Side-chain substitutions in a minibinder against a DUF5745 domain-containing protein

The binder covers a largely helical surface of its target, a DUF5745 domain-containing protein from Euteleostomi. A patch of leucine, isoleucine and tyrosine side chains lies there beside a long run of glutamates, and the 76-residue binder meets it mainly with its first and third helices. All structures and binding effects described here are predicted by computation, not measured.

Target sequence: MGTQEGERDWIDVANNLLRQCHTNPRVRKLTDCDADVFIALYENILGEKVPDYIAAAGSQEDDIHNVQSVIDSLSLDYLQISLSHITGENVIRGDKDSIKNLLEIFDGLLEYLKEEMIEESQNDGIAAVRNSTATEEPEQSSSSIGE

Starting binder sequence: MSRSRKEIRKEVIRAFLRILLQGKSSNKEEVTELAEKAMEEFMDSHDLSPEDREMVERLFRAMLRVLLERIRRRQQ

Backbone model:
Amino acid sequence: MGTQEGERDWIDVANNLLRQCHTNPRVRKLTDCDADVFIALYENILGEKVPDYIAAAGSQEDDIHNVQSVIDSLSLDYLQISLSHITGENVIRGDKDSIKNLLEIFDGLLEYLKEEMIEESQNDGIAAVRNSTATEEPEQSSSSIGE
Amino acid sequence: MSRSRKEIRKEVIRAFLRILLQGKSSNKEEVTELAEKAMEEFMDSHDLSPEDREMVERLFRAMLRVLLERIRRRQQ
């Protein structure tokens, strides 16, 4: 197709991601994808807190830091390559290409991890692990148990 | 749980995201070739048990399925 993805399509991607992360699908324009959106996506899809994030973000600079921390963790913990073409600054300042690229990473990652779980479940026959292990009490009990 | 399984998952995610980021407009044959090459390189660089080779194949198959579906959706 010669038609590039329209902004409406990426708004739909963002809202679908938020819905699957049990977050209000509130995006009406791409620039609504702020730090809170990407933090929610990271934490729900990967099951981990964003490293070094600023919980009481009160400035644009804090938002830039938080999105950059998301990007850096994706780069270091999963890709082991630079994502220098996507920056927290460009995302927060409303660069639509940067927002789309980051959304595409999370959309693809969620889709892959779901497919991986399906393949693993069928091979192991342990559907119950996927159903209940972390859903009920993952936020506290699971993480607070020492190794 | 072992370093091997964790490393395998990270390698497949790395291959997936590299292809996803590079091949946004790639055709299906290119994506298939890239994924198969990535799988072969992973297999050649690791001494895998038969069980681990099966797991690697499943993970790369899952990756390829997702990438091909994304290309198909884009071409509609």
């Amino acid at each position: 197709m010669g038609t590039q993805e329209g902004e409406r399509d990426w708004i739909d991607v963002a809202n679908n991601l938020l819905r699957q992360c049990h977050t209000n699908p509130r995006v009406r324009k791409l620039t609504d994808c702020d730090a809170d959106v990407f933090i929610a996506l990271y934490e729900n899809i990967l099951g981990e807190k964003v490293p070094d994030y600023i919980a009481a973000a009160g400035s644009q600079e804090d938002d830039i830091h938080n999105v950059q921390s998301v990007i850096d963790s994706l780069s270091l913990d999963y890709l082991q390559i630079s994502l220098s073409h996507i920056t927290g600054e460009n995302v927060i300042r409303g660069d639509k290409d940067s927002i789309k690229n980051l959304l595409e990473i999370f959309d693809g990652l969620l889709e892959y991890l779901k497919e991986e779980m399906i393949e693993e479940s069928q091979n192991d026959g342990i559907a119950a692990v996927r159903n209940s292990t972390a859903t009920e009490e993952p936020e506290q009990s699971s993480s607070s148990i020492g190794e | 749980m072992s370093r091997s399984r964790k490393e395998i998952r990270k390698e497949v995610i790395r291959a997936f995201l590299r292809i996803l980021l590079q091949g946004k407009s790639s055709n299906k044959e290119e994506v298939t070739e890239l994924a198969e090459k990535a799988m072969e390189e992973f297999m050649d660089s690791h001494d895998l048990s038969p069980e681990d080779r099966e797991m690697v194949e499943r993970l790369f198959r899952a990756m390829l399925r997702v990438l091909l579906e994304r290309i198909r959706r884009r071409q509609q």

Initially, binder helix 1 lays hydrophobic side chains against target Leu79, Ile105, Gly108 and Tyr112, while helix 3 presents arginines to target Asp107, Glu111, Glu115 and Glu119. Each step alters the parent sequence, meaning the best design so far, and is judged against it. Substitutions always refer to the binder.

Here R65K and V66A are examined together. In helix 3, Arg65 forms salt bridges with target Glu115 and Glu119, and Val66 rests against target Glu111 and Glu115. Predicted binding is greatly diminished, and the variant has no reliable placement. Lysine keeps the charge but lacks the broad guanidinium group, while alanine offers less packing surface; either could be responsible.

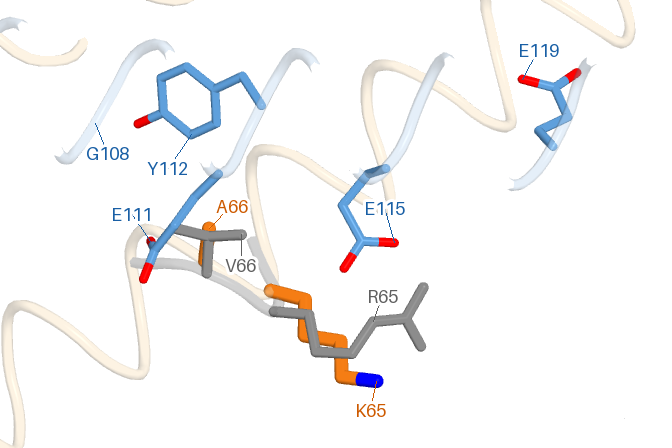
R65K and V66A near target Glu111, Glu115 and Glu119, with old side chains gray, new ones orange and target residues blue, as in all close-ups. Here and below, any dashes link polar atoms that lie close in one sampled model; some don't hold up in repeat predictions, and the text doesn't count them.

The next step pairs R9K with L21F in helix 1, where Arg9 makes a salt bridge with target Glu116 and Leu21 contacts target Ile105. The pair leaves a far weaker predicted binder, with no dependable pose. The shorter lysine or the bulkier ring may fit poorly, but their effects cannot be separated.

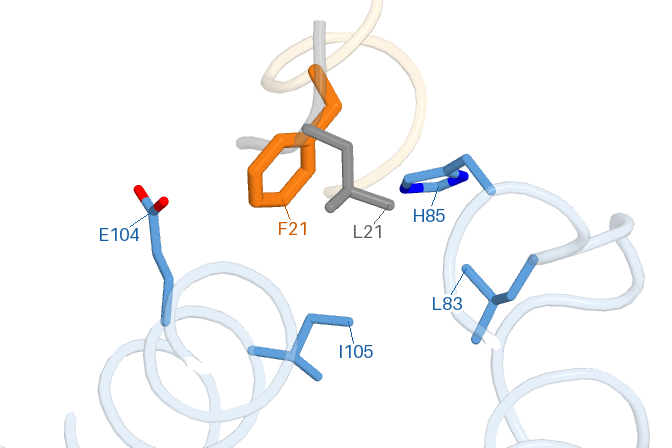
L21F, overlaid on the parent's pose, near target Glu104 and Ile105.

V12Y replaces a small helix 1 side chain that sits against target Tyr112. The predicted affinity is severely compromised, and no convincing complex emerges. Since the substitution is made alone, a reasonable inference is that the space beside Tyr112 accommodates valine but not a large ring.

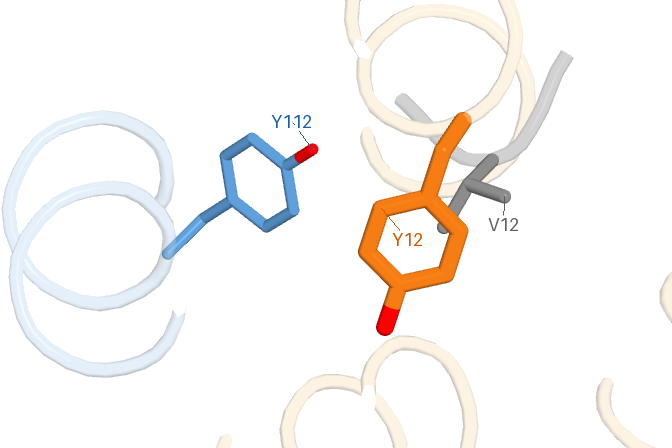
V12Y beside target Tyr112.

R9E and R14K alter two arginines of helix 1. Arg9 pairs with target Glu116, while Arg14 lies against target Leu79 and Gln80 and hydrogen-bonds to both, to Leu79 through its backbone. With these substitutions, the binder is expected to bind much more loosely, and its position becomes uncertain. Glu9 could repel Glu116, and Lys14 may not reproduce arginine's hydrogen bonds.

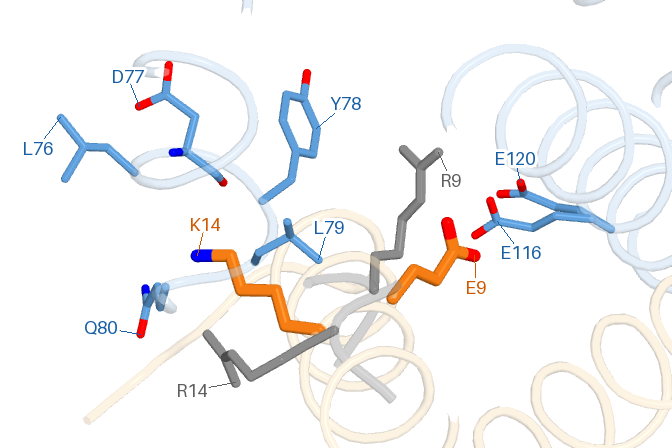
R9E and R14K, overlaid on the parent's pose, with target Leu79, Gln80 and Glu116.

L17F and R65H are examined next. Leu17 of helix 1 touches target Leu79, and Arg65 bridges target Glu115 and Glu119. Modelled binding falls sharply, leaving no trustworthy pose. Histidine is short and mostly uncharged, a poor substitute between two carboxylates, although crowding by Phe17 may also contribute.

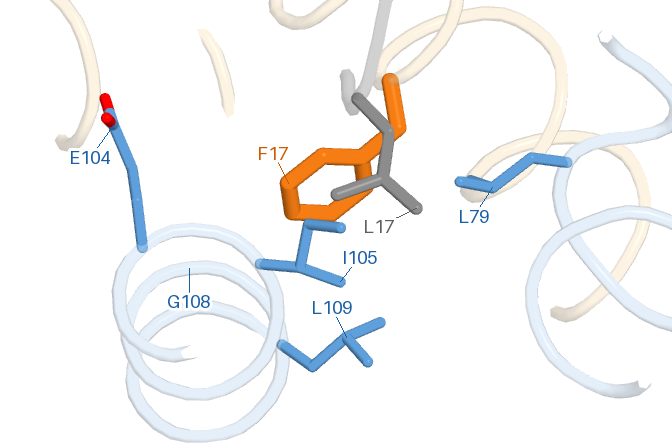
L17F among target Leu79, Ile105 and Leu109.

R65M changes only the arginine that pairs with target Glu115 and Glu119. It leaves the binder much weaker in the prediction, without a well-defined complex. Methionine retains a long, flexible chain but cannot form salt bridges, which suggests that this position needs arginine's charged head as well as its length.

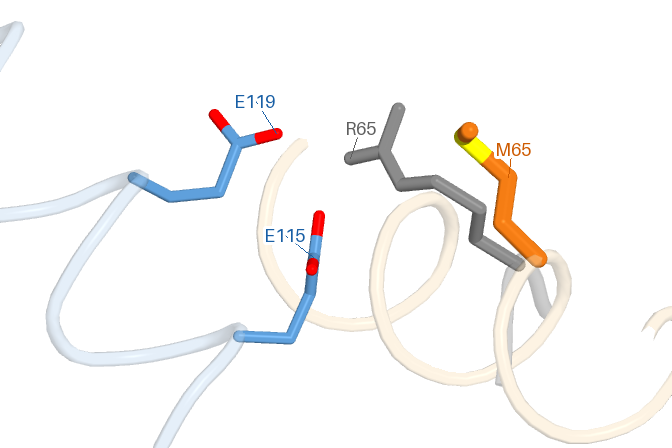
R65M, overlaid on the parent's pose, facing target Glu115 and Glu119.

R70Y exchanges the helix 3 arginine that forms salt bridges with target Asp107 and Glu111. Computed affinity is heavily compromised, and the binder cannot be placed with confidence. A neutral ring probably compensates these acidic neighbours poorly.

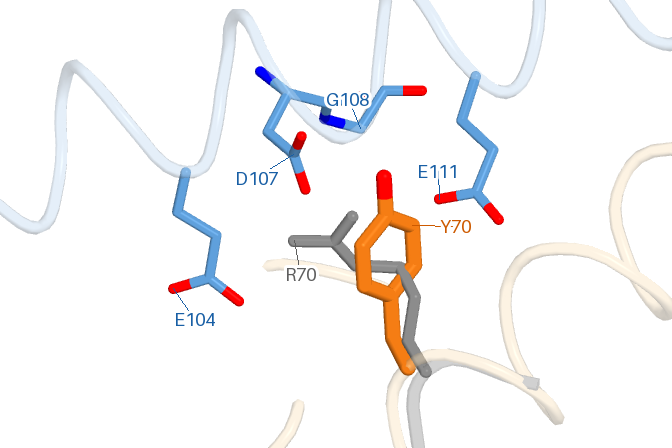
R70Y, overlaid on the parent's pose, near target Asp107 and Glu111.

L20Y concerns a helix 1 leucine that only grazes target Glu104 and Gly108. Once this variant is adopted, the binder is predicted to bind far more tightly. Tyr20 packs against both residues and hydrogen-bonds to the backbone of Glu104. Glycine leaves the face of a helix open, so the ring probably covers surface that leucine hardly reaches, with its hydroxyl adding a polar anchor. L20Y is carried forward into the parent sequence.

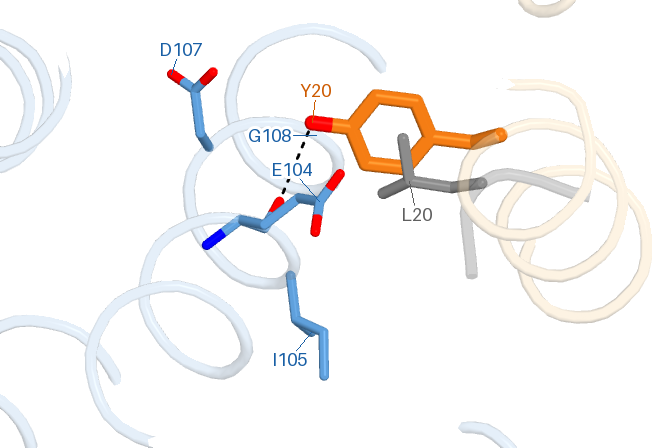
L20Y beside target Glu104 and Gly108.

Here L17Y is examined with L59W. In the new parent sequence, Leu17 contacts target Leu79 and Leu109, and Leu59 of helix 3 lies against target Glu116. Predicted binding is strongly diminished. Tyr17 nevertheless keeps the leucine's contacts, reaches target Ile105 and hydrogen-bonds to the backbone of Ile105 and Leu109, while Trp59 hydrogen-bonds to target Glu116 and Glu120. These added contacts do not explain the loss, though accommodating either large ring may carry a cost.

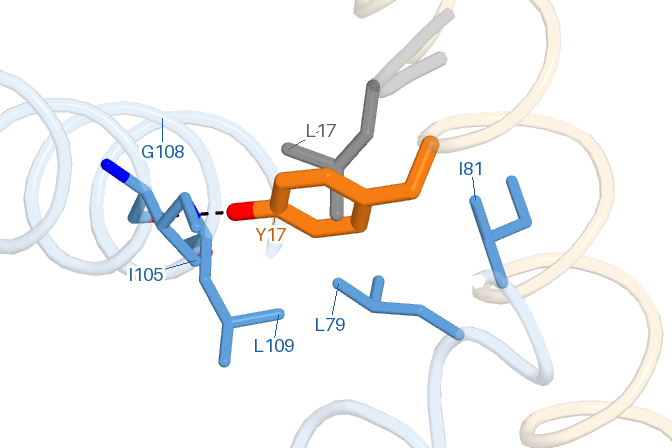
L17Y among target Leu79, Ile105 and Leu109.

E69V replaces a helix 3 glutamate in marginal contact with target Glu111. The result is a far weaker predicted binder. Val69 makes no persistent contact with the target, and binder Arg14 gains one with target Tyr78. The interface offers no clear explanation; valine's low helix propensity, or the loss of charge pairing within the binder, may matter.

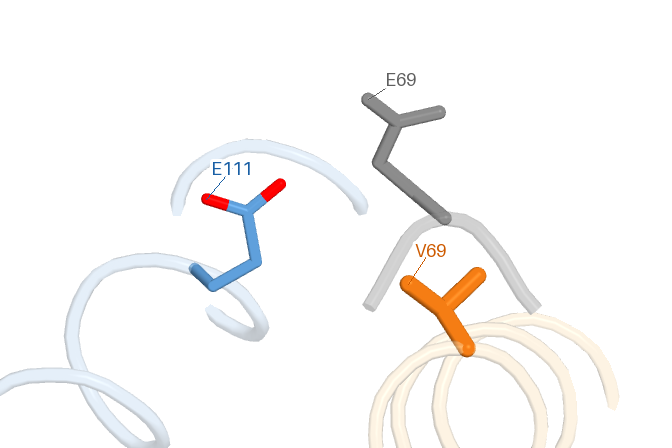
E69V near target Glu111.

R14Y and L59F introduce aromatic rings where Arg14 lies along target Leu79 and Gln80 and Leu59 meets target Glu116. Expected affinity is badly compromised, and no credible pose is obtained. Both rings are more rigid than the side chains they replace, and Tyr14 also gives up a positive charge, but neither substitution can be singled out.

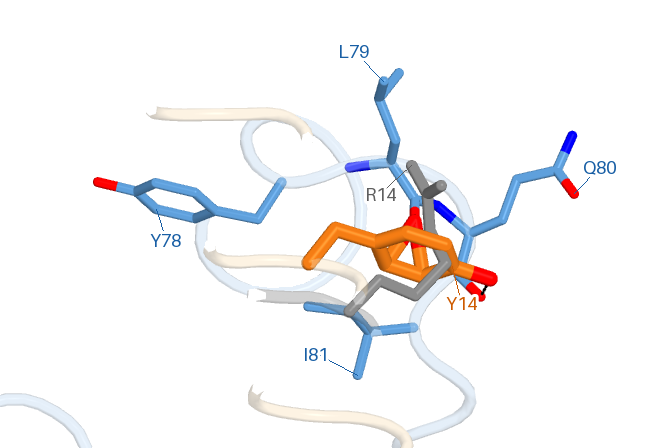
R14Y beside target Tyr78, Leu79 and Gln80.

R58V shortens a helix 3 residue that reaches target Asn123. With valine in place, the binder is modelled as binding much more loosely. Val58 touches target Glu119 instead. The likely costs are a shorter reach and the loss of a positive charge beside an acidic stretch of the target.

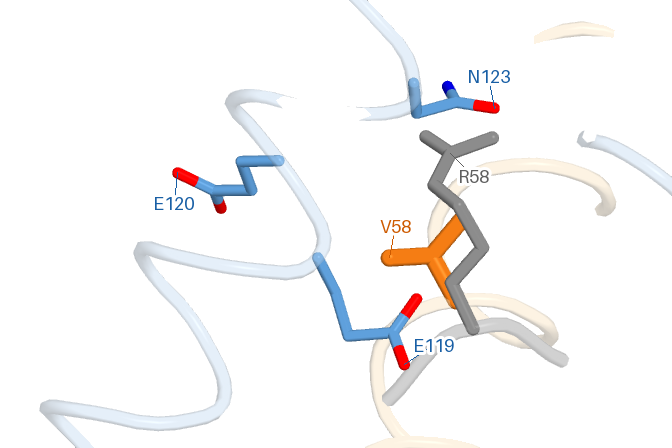
R58V near target Glu119, Glu120 and Asn123.

L59A and E69P are examined together, replacing the leucine against target Glu116 and the glutamate that brushes target Glu111. Computed binding is greatly diminished, with no settled pose. Proline lacks the backbone amide hydrogen that a helix requires and may distort helix 3, while alanine removes packing surface. Their shares are unknown.

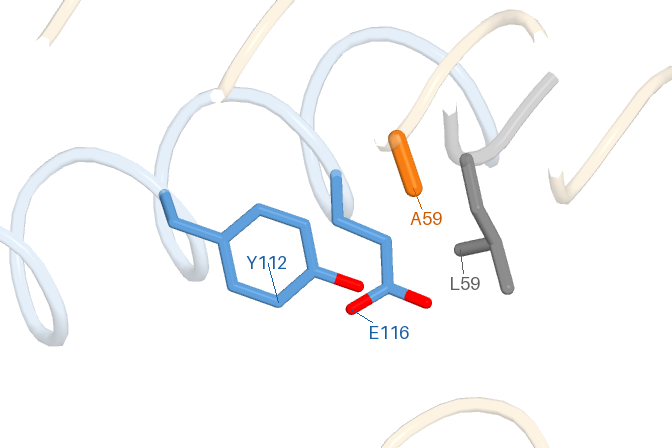
L59A near target Tyr112 and Glu116.

L59K is combined with R73K, both in helix 3. Leu59 rests on target Glu116, and Arg73 forms a salt bridge with target Glu111. Together they leave a far stronger predicted binder. Lys59 preserves the packing on Glu116 and adds a salt bridge to it, whereas Lys73 has no lasting target contact. In helix 1, Ile13 and Arg14 gain contact with target Tyr78, and Arg18 hydrogen-bonds to the backbone of target Leu79. Lysine's hydrocarbon stem and charged tip plausibly suit Glu116, but neither substitution is tested alone. Both enter the parent sequence.

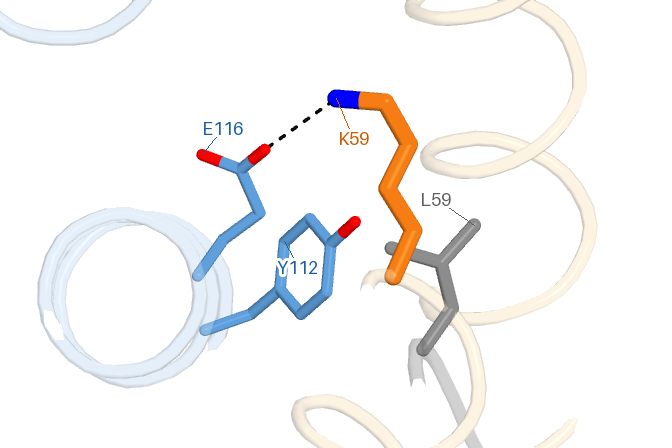
L59K beside target Tyr112 and Glu116.

Y20R replaces the tyrosine that now packs against target Glu104 and Gly108 and hydrogen-bonds to the backbone of each. Predicted affinity is severely compromised. Arg20 forms a salt bridge with Glu104 and still touches Gly108, but the backbone hydrogen bonds disappear, as does the contact of binder Ala62 with target Tyr112. Together with the leucine result, this suggests that tyrosine's shape and hydroxyl matter more here than complementary charge.

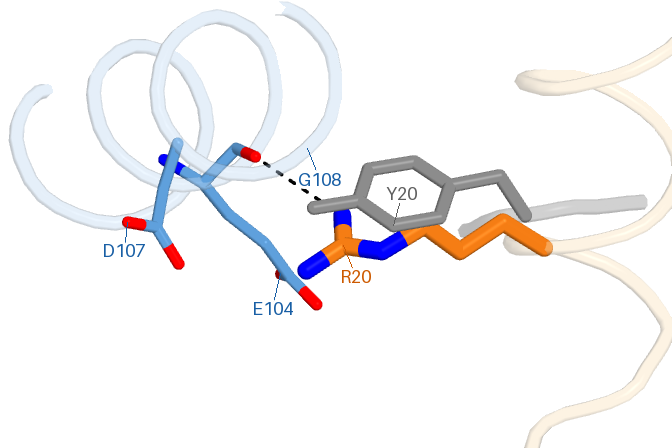
Y20R near target Glu104, Asp107 and Gly108.

R14F and K59E alter the arginine lying across target Tyr78, Leu79 and Gln80 and the lysine paired with target Glu116. This variant is expected to bind far more loosely, and it has no reliable placement. Glu59 would turn an attraction into a repulsion, although the ring at position 14 may share responsibility.

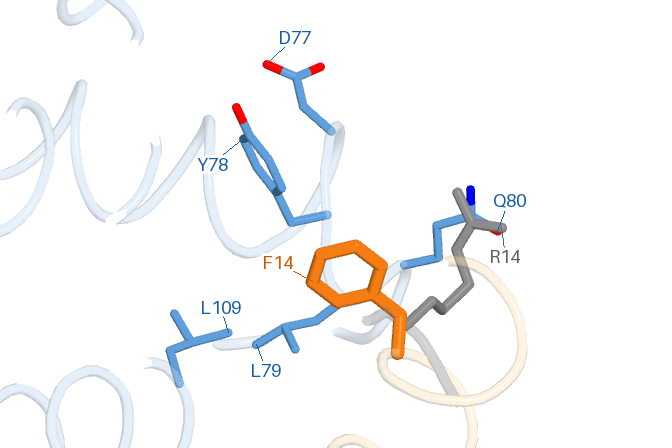
R14F beside target Tyr78, Leu79 and Gln80.

The best design overall carries L20Y, L59K and R73K. Its modelled interface is confident, and its predicted binding far exceeds that of the starting design.

Final binder sequence: MSRSRKEIRKEVIRAFLRIYLQGKSSNKEEVTELAEKAMEEFMDSHDLSPEDREMVERKFRAMLRVLLERIRKRQQ

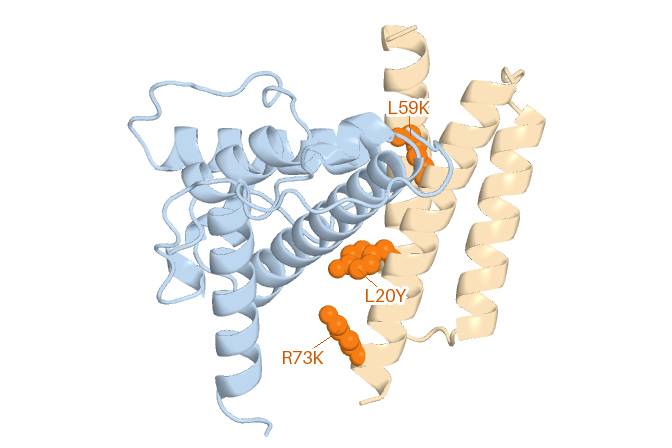
The final complex, with the target pale blue, the binder pale orange and side chains that differ from the start as orange spheres.

On the less polar part of this target, the predictions favor a closely fitted hydrophobic face. Binder Ile13, Phe16, Leu17, Leu21, Ala62 and Met63 together cover target Tyr78, Leu79, Ile105, Gly108, Leu109 and Tyr112. The clearest single gain is tyrosine at binder position 20, where a ring can lie over target Gly108 and a hydroxyl can reach the backbone. Added bulk is otherwise disfavored where tried, directly at position 12 and, in paired substitutions only, at positions 17, 21 and 59.

Along the acidic stretch, the predictions favor long, positively charged side chains: binder Arg58 near target Glu120 and Asn123, Lys59 against Glu116, and Arg65 between Glu115 and Glu119. Arg70 is also worth retaining on the evidence of the starting design, although it is not among the final contacts, and every variant lacking Arg14 fares worse, always with a second substitution present. The changes to avoid are neutralizing these arginines, placing an acid opposite target Glu116, and putting valine or proline at binder position 69, despite its slight contact with the target.